# Side-chain changes in a minibinder against methyltransferase type 12

The target was methyltransferase type 12 from Pseudomonadota.

Target sequence: MACRSPKLALRQGCVLDLSEKWASGRFLEVGAGIGLMTRLFLDRGYWGCCYDLDLNSRQYLRRNLGSYGDRIEVIENFAVDEDADPLFEYLFAFEVLEHIADDYQSLSSWSRRLRPGGILMVSVPAHKHKFGQSDERVGHIKRYERADLLDLLSGAGYRVERIVNYGFPLTELSRRLSNCLFERASADEAKGRVQRSLQSSYSQPKSAGKVLGLISESAYRPFLALQRVFYRYDWGDGLVAVAIKTDD

Starting binder sequence: MSREEFEELVEDLAEASKDFSPEDMKAFYAAVKAARPGFVSRKDFLKELAESLREFLSDEELEEFLRLLGSR

In silico complex, binder last:
């Protein structure tokens, strides 16, 4: 049985909440990783393309998503030229922008793949003051505030429909436990080196993962309901934004 | 926060808690207890929730929060 981190489970719940009334359609997902977010939309009858810069991730995506057949294509090159095939109705980028120095240029480039009136959905880590070791370990160069994300998306040719904070309070609790275990691991690390890898985004420290990774899918339901109460507050440490490509 | 905002928050949380299955919460408590000895019950959960809200609520609001939700 695969265990997901609390933050991933609550991000998935938030994304499903915000897309509840959307019609299925053709999507492009940038930074699909191992396909955990991709499957959410495929299971809801969406279809389209996904991409990741990492070759190993693309190989895993082809294996993991193979059962969906022709409904999903793992693309090898993100852009060939501006003679686009049919434009996408949706564009998804979950936990991508925080790795990009020129996030404005990336968002502007992505908008050319989306039809006018098409929907962008992104997720990023929240709260600049919370940037720390766990961010550096996974290659983050920034966290966002609501105002920053609003300005960024608006400047890049999108009209923001919603920005919500997700994961409060469960991700806050699990993050505190992980930081405690990272302090213990850092003390052990003084005796040796720790490899940084994309694998650290799939796994938790063993003790913390044992505690919070044992939470079954049914145990997340109360916290899915609980986080909805807090979407309007700037308290959760993750952000999801929904934005519409403008016609100009 | 204003009195109206505080009362709305408490009511929304009370409504959301109707989705809490006792079995799901029991499994969650058991898992947390393994990492934090002394974490035992709904009372401890409400205390942690209140603590997460400390940055945003006054001490008086936190005490009333615990009283109102703890009595439910």
């Amino acid at each position: 049985m695969a265990c997901r981190s609390p933050k991933l489970a609550l991000r998935q719940g938030c994304v499903l909440d915000l897309s509840e009334k959307w019609a299925s359609g053709r999507f492009l997902e940038v930074g699909a990783g191992i396909g955990l977010m991709t499957r959410l939309f495929l299971d809801r009858g969406y279809w389209g393309c996904c991409y990741d810069l990492d070759l190993n991730s693309r190989q895993y995506l082809r294996r993991n998503l193979g059962s969906y057949g022709d409904r999903i294509e793992v693309i090898e090159n993100f852009a060939v030229d501006e003679d686009a095939d049919p434009l996408f109705e949706y564009l998804f980028a979950f936990e991508v922008l925080e790795h990009i120095a020129d996030d404005y240029q990336s968002l502007s480039s992505w908008s050319r793949r989306l039809r006018p009136g098409g929907i962008l959905m992104v997720s990023v880590p929240a709260h600049k003051h919370k940037f720390g070791q766990s961010d550096e370990r996974v290659g983050h160069i920034k966290r966002y505030e609501r105002a920053d994300l609003l300005d960024l998306l608006s400047g890049a040719g999108y009209r923001v429909e919603r920005i919500v904070n997700y994961g409060f309070p469960l991700t806050e609790l699990s993050r505190r436990l992980s930081n405690c275990l990272f302090e213990r691991a850092s003390a052990d690390e003084a005796k040796g080196r720790v490899q940084r890898s994309l694998q650290s985004s799939y796994s938790q420290p063993k003790s913390a993962g044992k505690v919070l990774g044992l939470i079954s899918e049914s145990a997340y339901r109360p916290f899915l309901a609980l986080q909805r109460v807090f979407y309007r507050y700037d308290w959760g440490d993750g952000l999801v934004a929904v934005a519409i490509k403008t016609d100009d | 926060m204003s009195r109206e905002e505080f009362e709305e928050l408490v009511e929304d949380l009370a409504e959301a808690s109707k989705d809490f299955s006792p079995e799901d919460m029991k499994a969650f408590y058991a898992a947390v207890k393994a990492a934090r000895p002394g974490f035992v019950s709904r009372k401890d959960f409400l205390k942690e929730l209140a603590e997460s809200l400390r940055e945003f609520l006054s001490d008086e609001e936190l005490e009333e929060f615990l009283r109102l939700l703890g009595s439910r």

All structures and binding effects described here were inferred by computation, not observed in experiments.

## 1. Asp24 to Trp

Binder Asp24, in helix 2, hydrogen-bonded to target Ser218 and lay against Ser218 and Pro222. Changing it to Trp gave looser predicted binding, and the starting design was kept. The candidate could not be placed reliably on the target. A bulky indole was probably a poor substitute for a small hydrogen-bond acceptor.

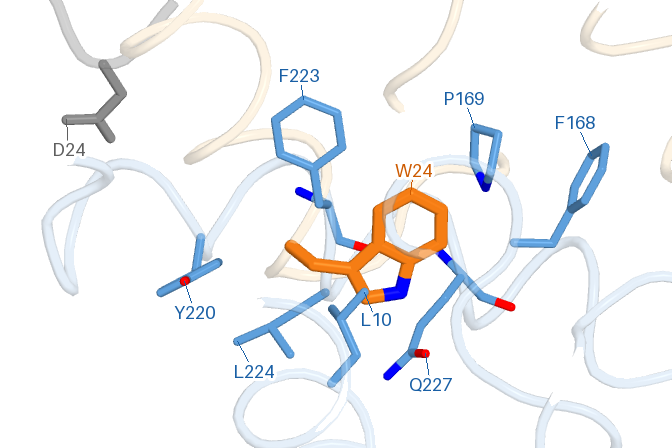
Binder Asp24 to Trp, overlaid on the earlier pose with target Phe168, Pro169, Tyr220 and Phe223, showing the old side chain in gray, the new in orange and target residues in blue. Here and below, any dashes link polar atoms that lie close in one sampled model; the text follows the consensus of the predictions, so the two can differ.

## 2. Phe20 to Val, Ser52 to Val

Binder Phe20, in a loop, packed against target Pro222 and Leu226. Ser52, in helix 3, touched target Phe168 and hydrogen-bonded to Arg176. With Val at both positions, the candidate was predicted to be far better and became the best design so far.

Val20 retained only Pro222, whereas Val52 met target Phe168, Glu172 and Leu173, and binder Val32 gained target Leu181. Nonpolar packing at position 52 may have outweighed the lost hydrogen bond, although neither change was tested alone.

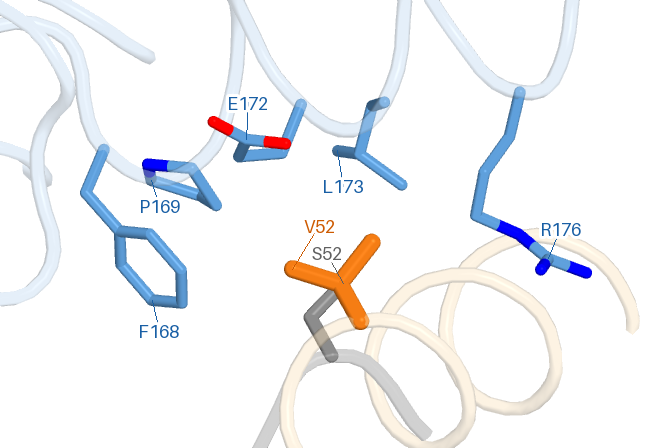
Binder Ser52 to Val, with target Phe168, Pro169, Glu172, Leu173 and Arg176.

## 3. Ala34 to Val, Phe45 to Leu

Binder loop residue Ala34 had no stable target contact, while Phe45, in helix 3, rested on target Leu173 and Phe223. Changed to Val and Leu respectively, they gave a candidate expected to bind about as strongly as the best design so far. It was not adopted.

Val34 reached target Val211, but Leu45 only grazed Leu173, and binder Ala35 left target Cys180. The packing gained and lost may have cancelled out.

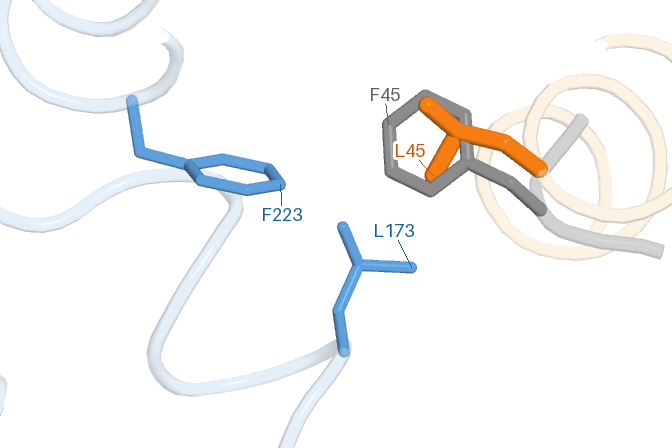
Binder Phe45 to Leu, with target Leu173 and Phe223.

## 4. Leu9 to Ala, Asp24 to Asn

Binder Leu9, in helix 1, covered target Phe230 and Tyr233. Asp24 contacted target Ser218, Arg221 and Pro222, with a hydrogen bond to the serine and a salt bridge to the arginine. Introducing Ala9 and Asn24 loosened predicted binding greatly, and both were discarded.

The binder shifted, with Ala9 holding only Tyr233 and Asn24 merely brushing Ser218 and Pro222. Binder Leu13, Val20 and Val32 also lost contacts. Removing both nonpolar bulk and a paired charge plausibly weakened two anchors at once.

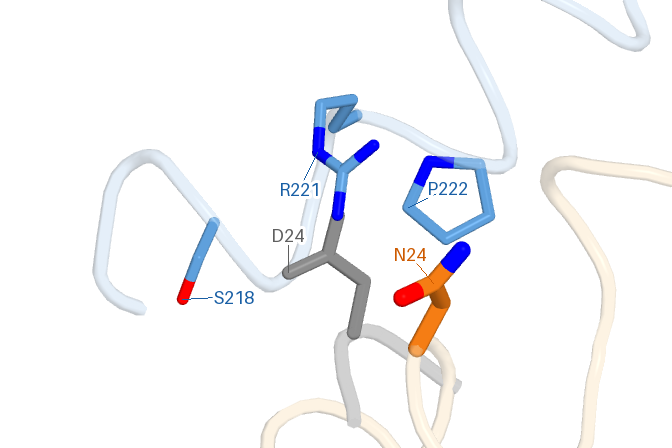
Binder Asp24 to Asn, with target Ser218, Arg221 and Pro222.

## 5. Asp24 to Trp, Glu48 to Asp, Phe56 to Ile

Binder Asp24 and Glu48 (helix 3) formed salt bridges with target Arg221 and Arg176, respectively, and loop residue Phe56 lay against target Phe168 and Trp235. The combination of Trp24, Asp48 and Ile56 was computed to be far worse and was dropped.

No dependable binding arrangement emerged. Trp24 had already been unfavorable alone, and shortening the acid or removing the ring may have added to the cost.

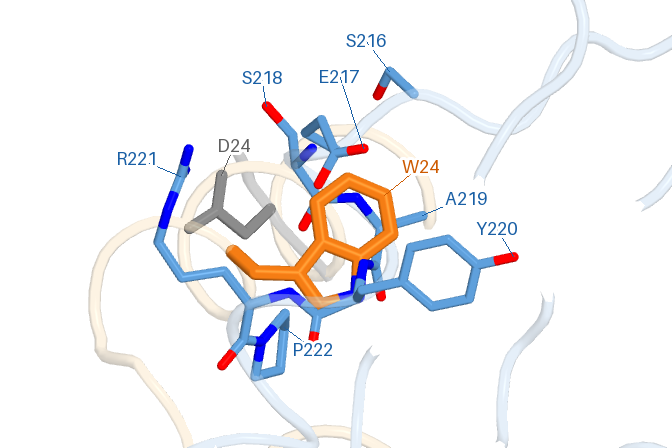
Binder Asp24 to Trp, overlaid on the earlier pose with target Ser218, Arg221 and Pro222.

## 6. Ala35 to Gly, Phe56 to Leu, Gly70 to Leu

Binder loop residue Ala35 touched target Cys180, Phe56 contacted target Phe168 and Trp235, and Gly70, in helix 4, had no lasting contact. The candidate carrying Gly35, Leu56 and Leu70 was predicted to bind much more weakly and was rejected.

Its position on the target was uncertain. Leucine may have matched the two target rings less well than phenylalanine, but the other changes could also have been responsible.

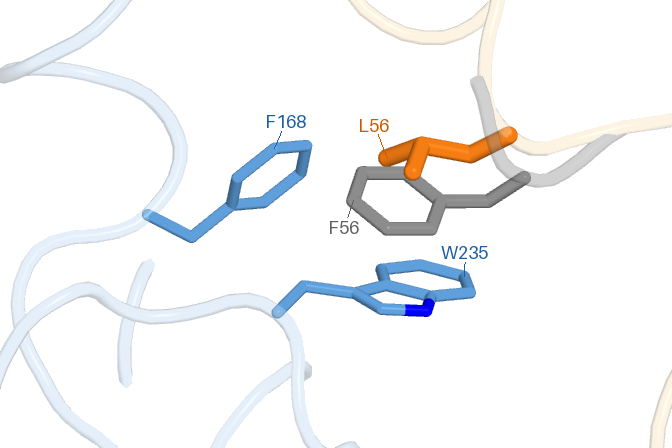
Binder Phe56 to Leu, with target Phe168 and Trp235.

## 7. Glu5 to Trp, Ala35 to Trp, Glu48 to Tyr

Binder Glu5, in helix 1, grazed target Tyr233, Ala35 touched Cys180, and Glu48 paired with Arg176. Introducing Trp5, Trp35 and Tyr48 gave much looser modelled binding, so none was retained.

Trp5 met target Tyr233 and Trp235, and Trp35 spread over Leu173, Ser174, Leu177 and Leu212. However, Tyr48 lost the salt bridge, the binder moved, and its Leu13, Asp24 and Val32 each lost a contact. The added bulk apparently displaced existing interactions.

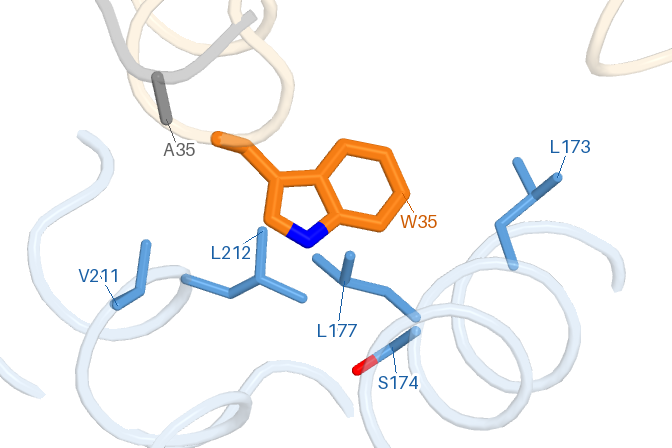
Binder Ala35 to Trp, with the old binder overlaid on the new pose beside target Leu173, Ser174, Leu177 and Leu212.

## 8. Phe56 to Tyr

Binder Phe56 packed against Phe168 and Trp235, both in target loops. Tyr at this position was predicted to be better, and the candidate became the best design so far.

Tyr56 kept both partners. Binder Glu8 gained a salt bridge to target Arg232, and binder Leu9 and Ala16 reached target Val229 and Ala225, while Leu13 and Val32 lost contacts. Keeping the ring probably preserved the aromatic packing, but the local contacts did not explain the hydroxyl's benefit.

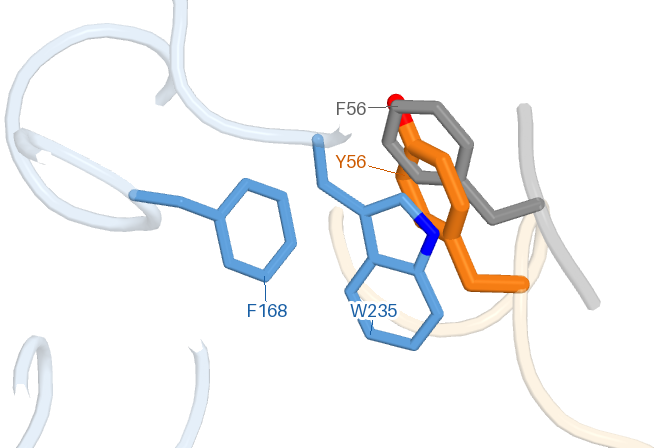
Binder Phe56 to Tyr, with target Phe168 and Trp235.

## 9. Glu5 to Arg, Lys18 to Arg, Ala34 to Gly

Binder Glu5 lightly touched target Tyr233, while Lys18 (helix 1) and Ala34 made no persistent contact. With Arg5, Arg18 and Gly34, the candidate was expected to bind far more weakly than the best design so far and was set aside.

Arg18 and Gly34 stayed clear of the target, but Arg5 lay near target Arg232, suggesting charge repulsion. The binder shifted, gaining some packing but losing other contacts, including a salt bridge from its Asp19 to target Arg228.

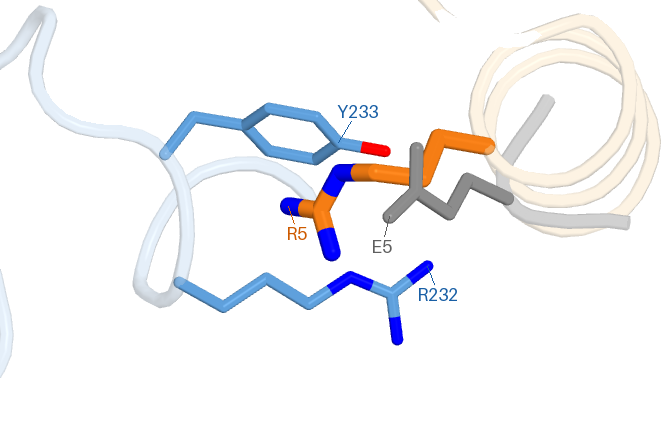
Binder Glu5 to Arg, with target Arg232 and Tyr233.

## 10. Asp24 to Tyr

Binder Asp24 hydrogen-bonded to target Ser218 and formed a salt bridge with Arg221. Changing it to Tyr loosened predicted binding sharply, so Asp24 stayed.

Tyr24 packed against Ser218, Arg221 and Pro222 but made neither polar interaction, and binder Leu9, Ala16 and Asp19 lost contacts. Together with the Trp and Asn candidates, this suggested that a small, negatively charged side chain suited the site best.

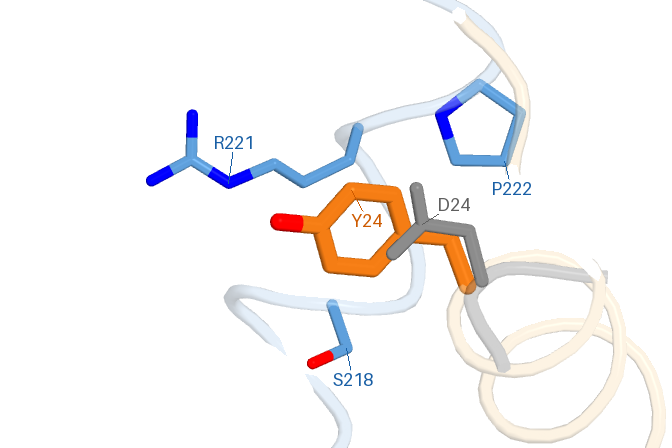
Binder Asp24 to Tyr, with the old binder overlaid on the new pose beside target Ser218, Arg221 and Pro222.

## 11. Leu53 to Ile, Tyr56 to Leu

Binder Leu53, in helix 3, contacted target Phe168 and Phe230, and Tyr56 contacted Phe168 and Trp235. The pair Ile53 and Leu56 was computed to be far worse and was not kept.

No reliable complex was obtained. Every candidate with an aliphatic residue at position 56 had fared this way, consistent with a need for a ring, though each carried other changes. Here, isoleucine's branching near the backbone may also have disturbed packing.

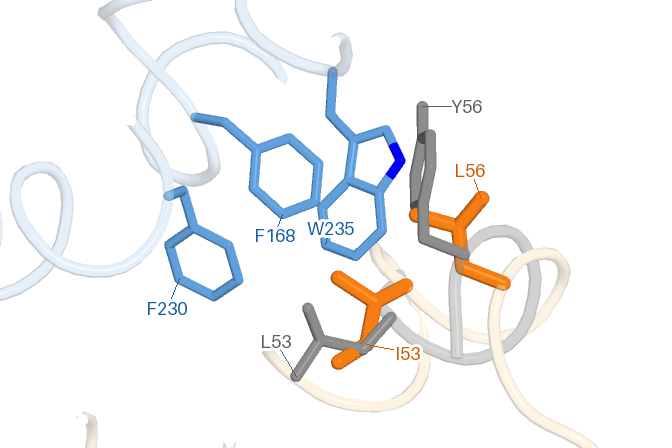
Binder Tyr56 to Leu and Leu53 to Ile, with target Phe168, Phe230 and Trp235.

## 12. Val20 to Phe, Ala34 to Gly, Glu55 to Arg

Binder Val20 touched target Pro222, while loop residues Ala34 and Glu55 had no stable contacts. The candidate with Phe20, Gly34 and Arg55 was predicted to bind more strongly and became the best design so far.

The restored Phe20 covered target Pro222, Ala225 and Leu226. Arg55 formed a salt bridge with target Glu172 despite lying near Arg176, and Gly34 remained out of contact. As the binder shifted, its Leu13, Asp24 and Phe28 gained contacts, while Glu8, Leu9 and Ala16 lost some. The larger ring and the new charge pair were both plausible contributors, but their effects were not separated.

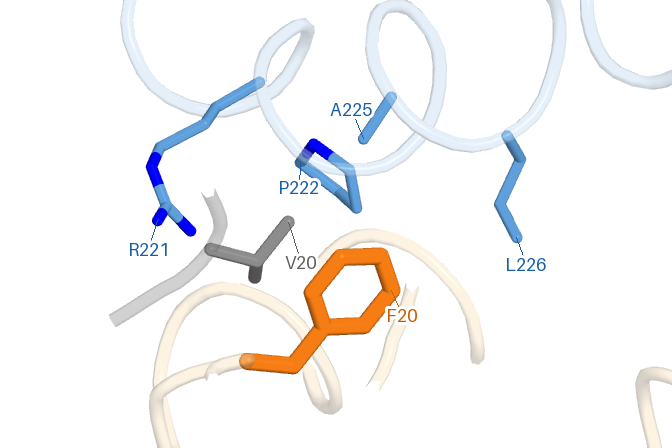
Binder Val20 to Phe, with target Arg221, Pro222, Ala225 and Leu226.

## 13. Ala31 to Pro

Binder Ala31, in helix 2, sat against target Phe223. Introducing Pro gave much looser predicted binding, and Ala31 was retained.

The binder moved so that Pro31 met target Val211 instead. Although new contacts formed elsewhere, binder Phe20 left target Ala225 and Leu226, and binder Ala27 left target Ala219. Proline cannot donate a backbone hydrogen bond and probably distorted the helix.

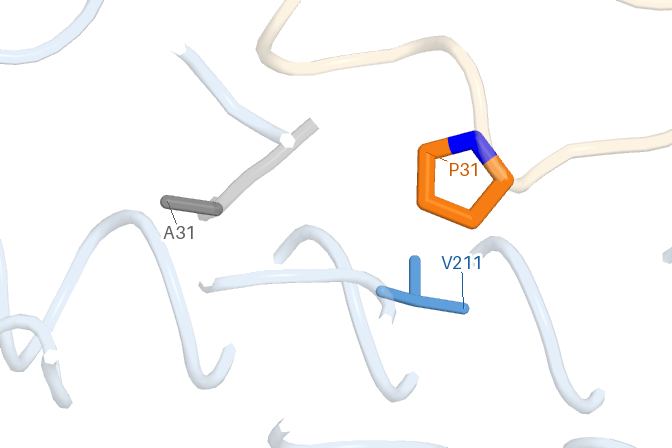
Binder Ala31 to Pro, with the old binder overlaid on the new pose beside target Val211.

## 14. Ala16 to Val, Phe20 to Tyr, Arg55 to Lys

Binder Ala16, in helix 1, skimmed target Ala225 and Val229. Phe20 covered target Pro222, Ala225 and Leu226, and Arg55 paired with Glu172. The set Val16, Tyr20 and Lys55 was modelled as far worse and was discarded.

Val16 packed more fully, and Tyr20 hydrogen-bonded to the Pro222 backbone. However, Tyr20 lost Ala225 and Leu226, and Lys55 held no target contact despite its positive charge. These losses likely outweighed the gains.

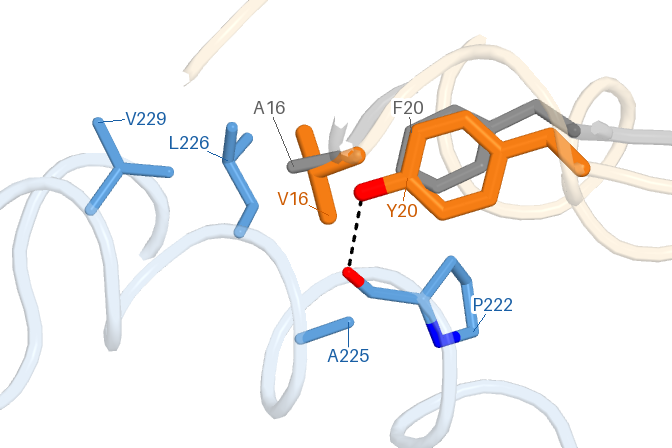
Binder Phe20 to Tyr and Ala16 to Val, with the old binder overlaid on the new pose beside target Pro222, Ala225, Leu226 and Val229.

## 15. Leu13 to Phe, Phe20 to Ile, Arg55 to Gln

Binder Leu13, in helix 1, rested on target Val229 and Phe230, while Phe20 and Arg55 held the contacts just described. With Phe13, Ile20 and Gln55, the candidate was expected to bind much more weakly and was rejected.

The binder shifted. Phe13 exchanged target Val229 for Leu226, Ile20 lost Ala225, and neutral Gln55 made no stable contact. Rearranged packing and the missing salt bridge may both have contributed.

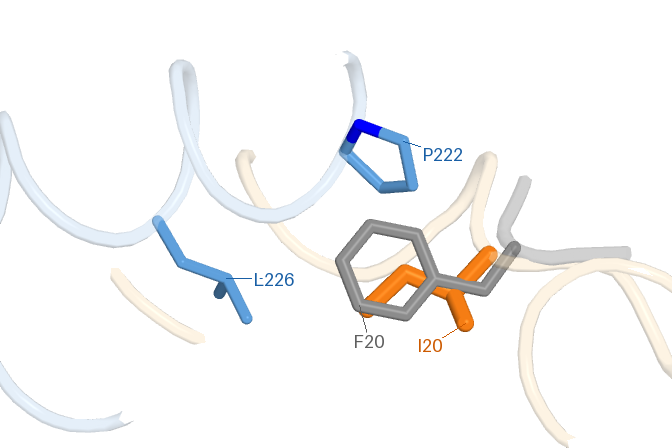
Binder Phe20 to Ile, with the old binder overlaid on the new pose beside target Pro222 and Leu226.

## 16. Glu8 to Gln, Leu9 to Gln, Ala31 to Leu

Binder Glu8, in helix 1, lightly touched target Arg232, Leu9 packed against Tyr233, and Ala31 met Phe223. Introducing Gln8, Gln9 and Leu31 greatly loosened predicted binding, so the best design so far stood.

The candidate had no trustworthy placement. Gln9 may have been too polar for its aromatic neighbor, or Leu31 too large for the space beside Phe223.

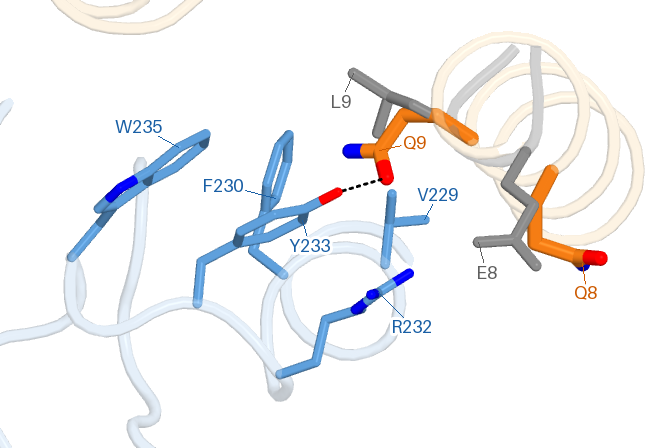
Binder Leu9 to Gln and Glu8 to Gln, with target Val229, Phe230, Arg232, Tyr233 and Trp235.

## 17. Asp12 to Ser, Leu13 to Asp

Binder Asp12, in helix 1, touched target Val229 and formed a salt bridge with Arg232, and Leu13 covered Val229 and Phe230. The pair Ser12 and Asp13 was predicted to be far worse and was dropped.

The binding arrangement was again unresolved. Removing a charge pair while placing a carboxylate against a nonpolar patch offered a likely explanation.

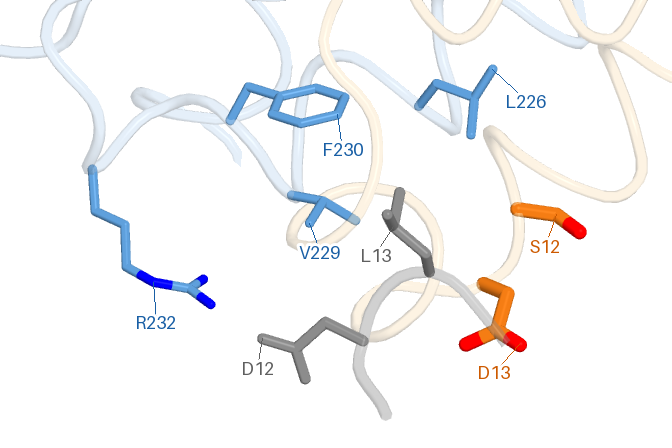
Binder Leu13 to Asp and Asp12 to Ser, overlaid on the earlier pose with target Leu226, Val229, Phe230 and Arg232.

## The resulting design

Candidate 12 was the best overall, with a confidently modelled interface and far better predicted binding than the starting design. It carried Ala34 to Gly, Ser52 to Val, Glu55 to Arg and Phe56 to Tyr, with position 20 back at its original Phe.

Final binder sequence: MSREEFEELVEDLAEASKDFSPEDMKAFYAAVKGARPGFVSRKDFLKELAEVLRRYLSDEELEEFLRLLGSR

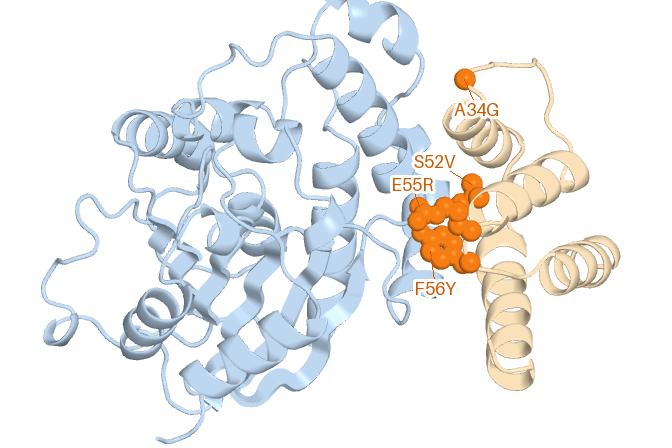
The final complex, with the target in pale blue, the binder in pale orange and side chains that differ from the start as orange spheres.

## What the predictions favored

The predictions favored nonpolar coverage of the target's hydrophobic helical surface and neighboring aromatic loops. Binder Leu9 and Leu13 covered target Val229, Phe230 and Tyr233, while binder Phe20 and Phe28 covered target Pro222, Phe223, Ala225 and Leu226, with small Ala31 beside Phe223. Around target Phe168 and Trp235, the preferred binder residues were nonpolar Val52 and Leu53 and an aromatic residue at position 56, where Tyr surpassed Phe.

Complementary charges accompanied this packing: binder Asp12 with target Arg232, Asp24 with Arg221, and Arg55 with Glu172. The preference for Asp24 was the best supported, since two replacements were tested alone.

The predictions argued against aromatic replacements for binder Asp24 and against proline at position 31. Less directly, because the changes came in groups, they disfavored polar residues at binder positions 9 and 13, aliphatic residues at 56, a positive charge near target Arg232, and added bulk that displaced established contacts.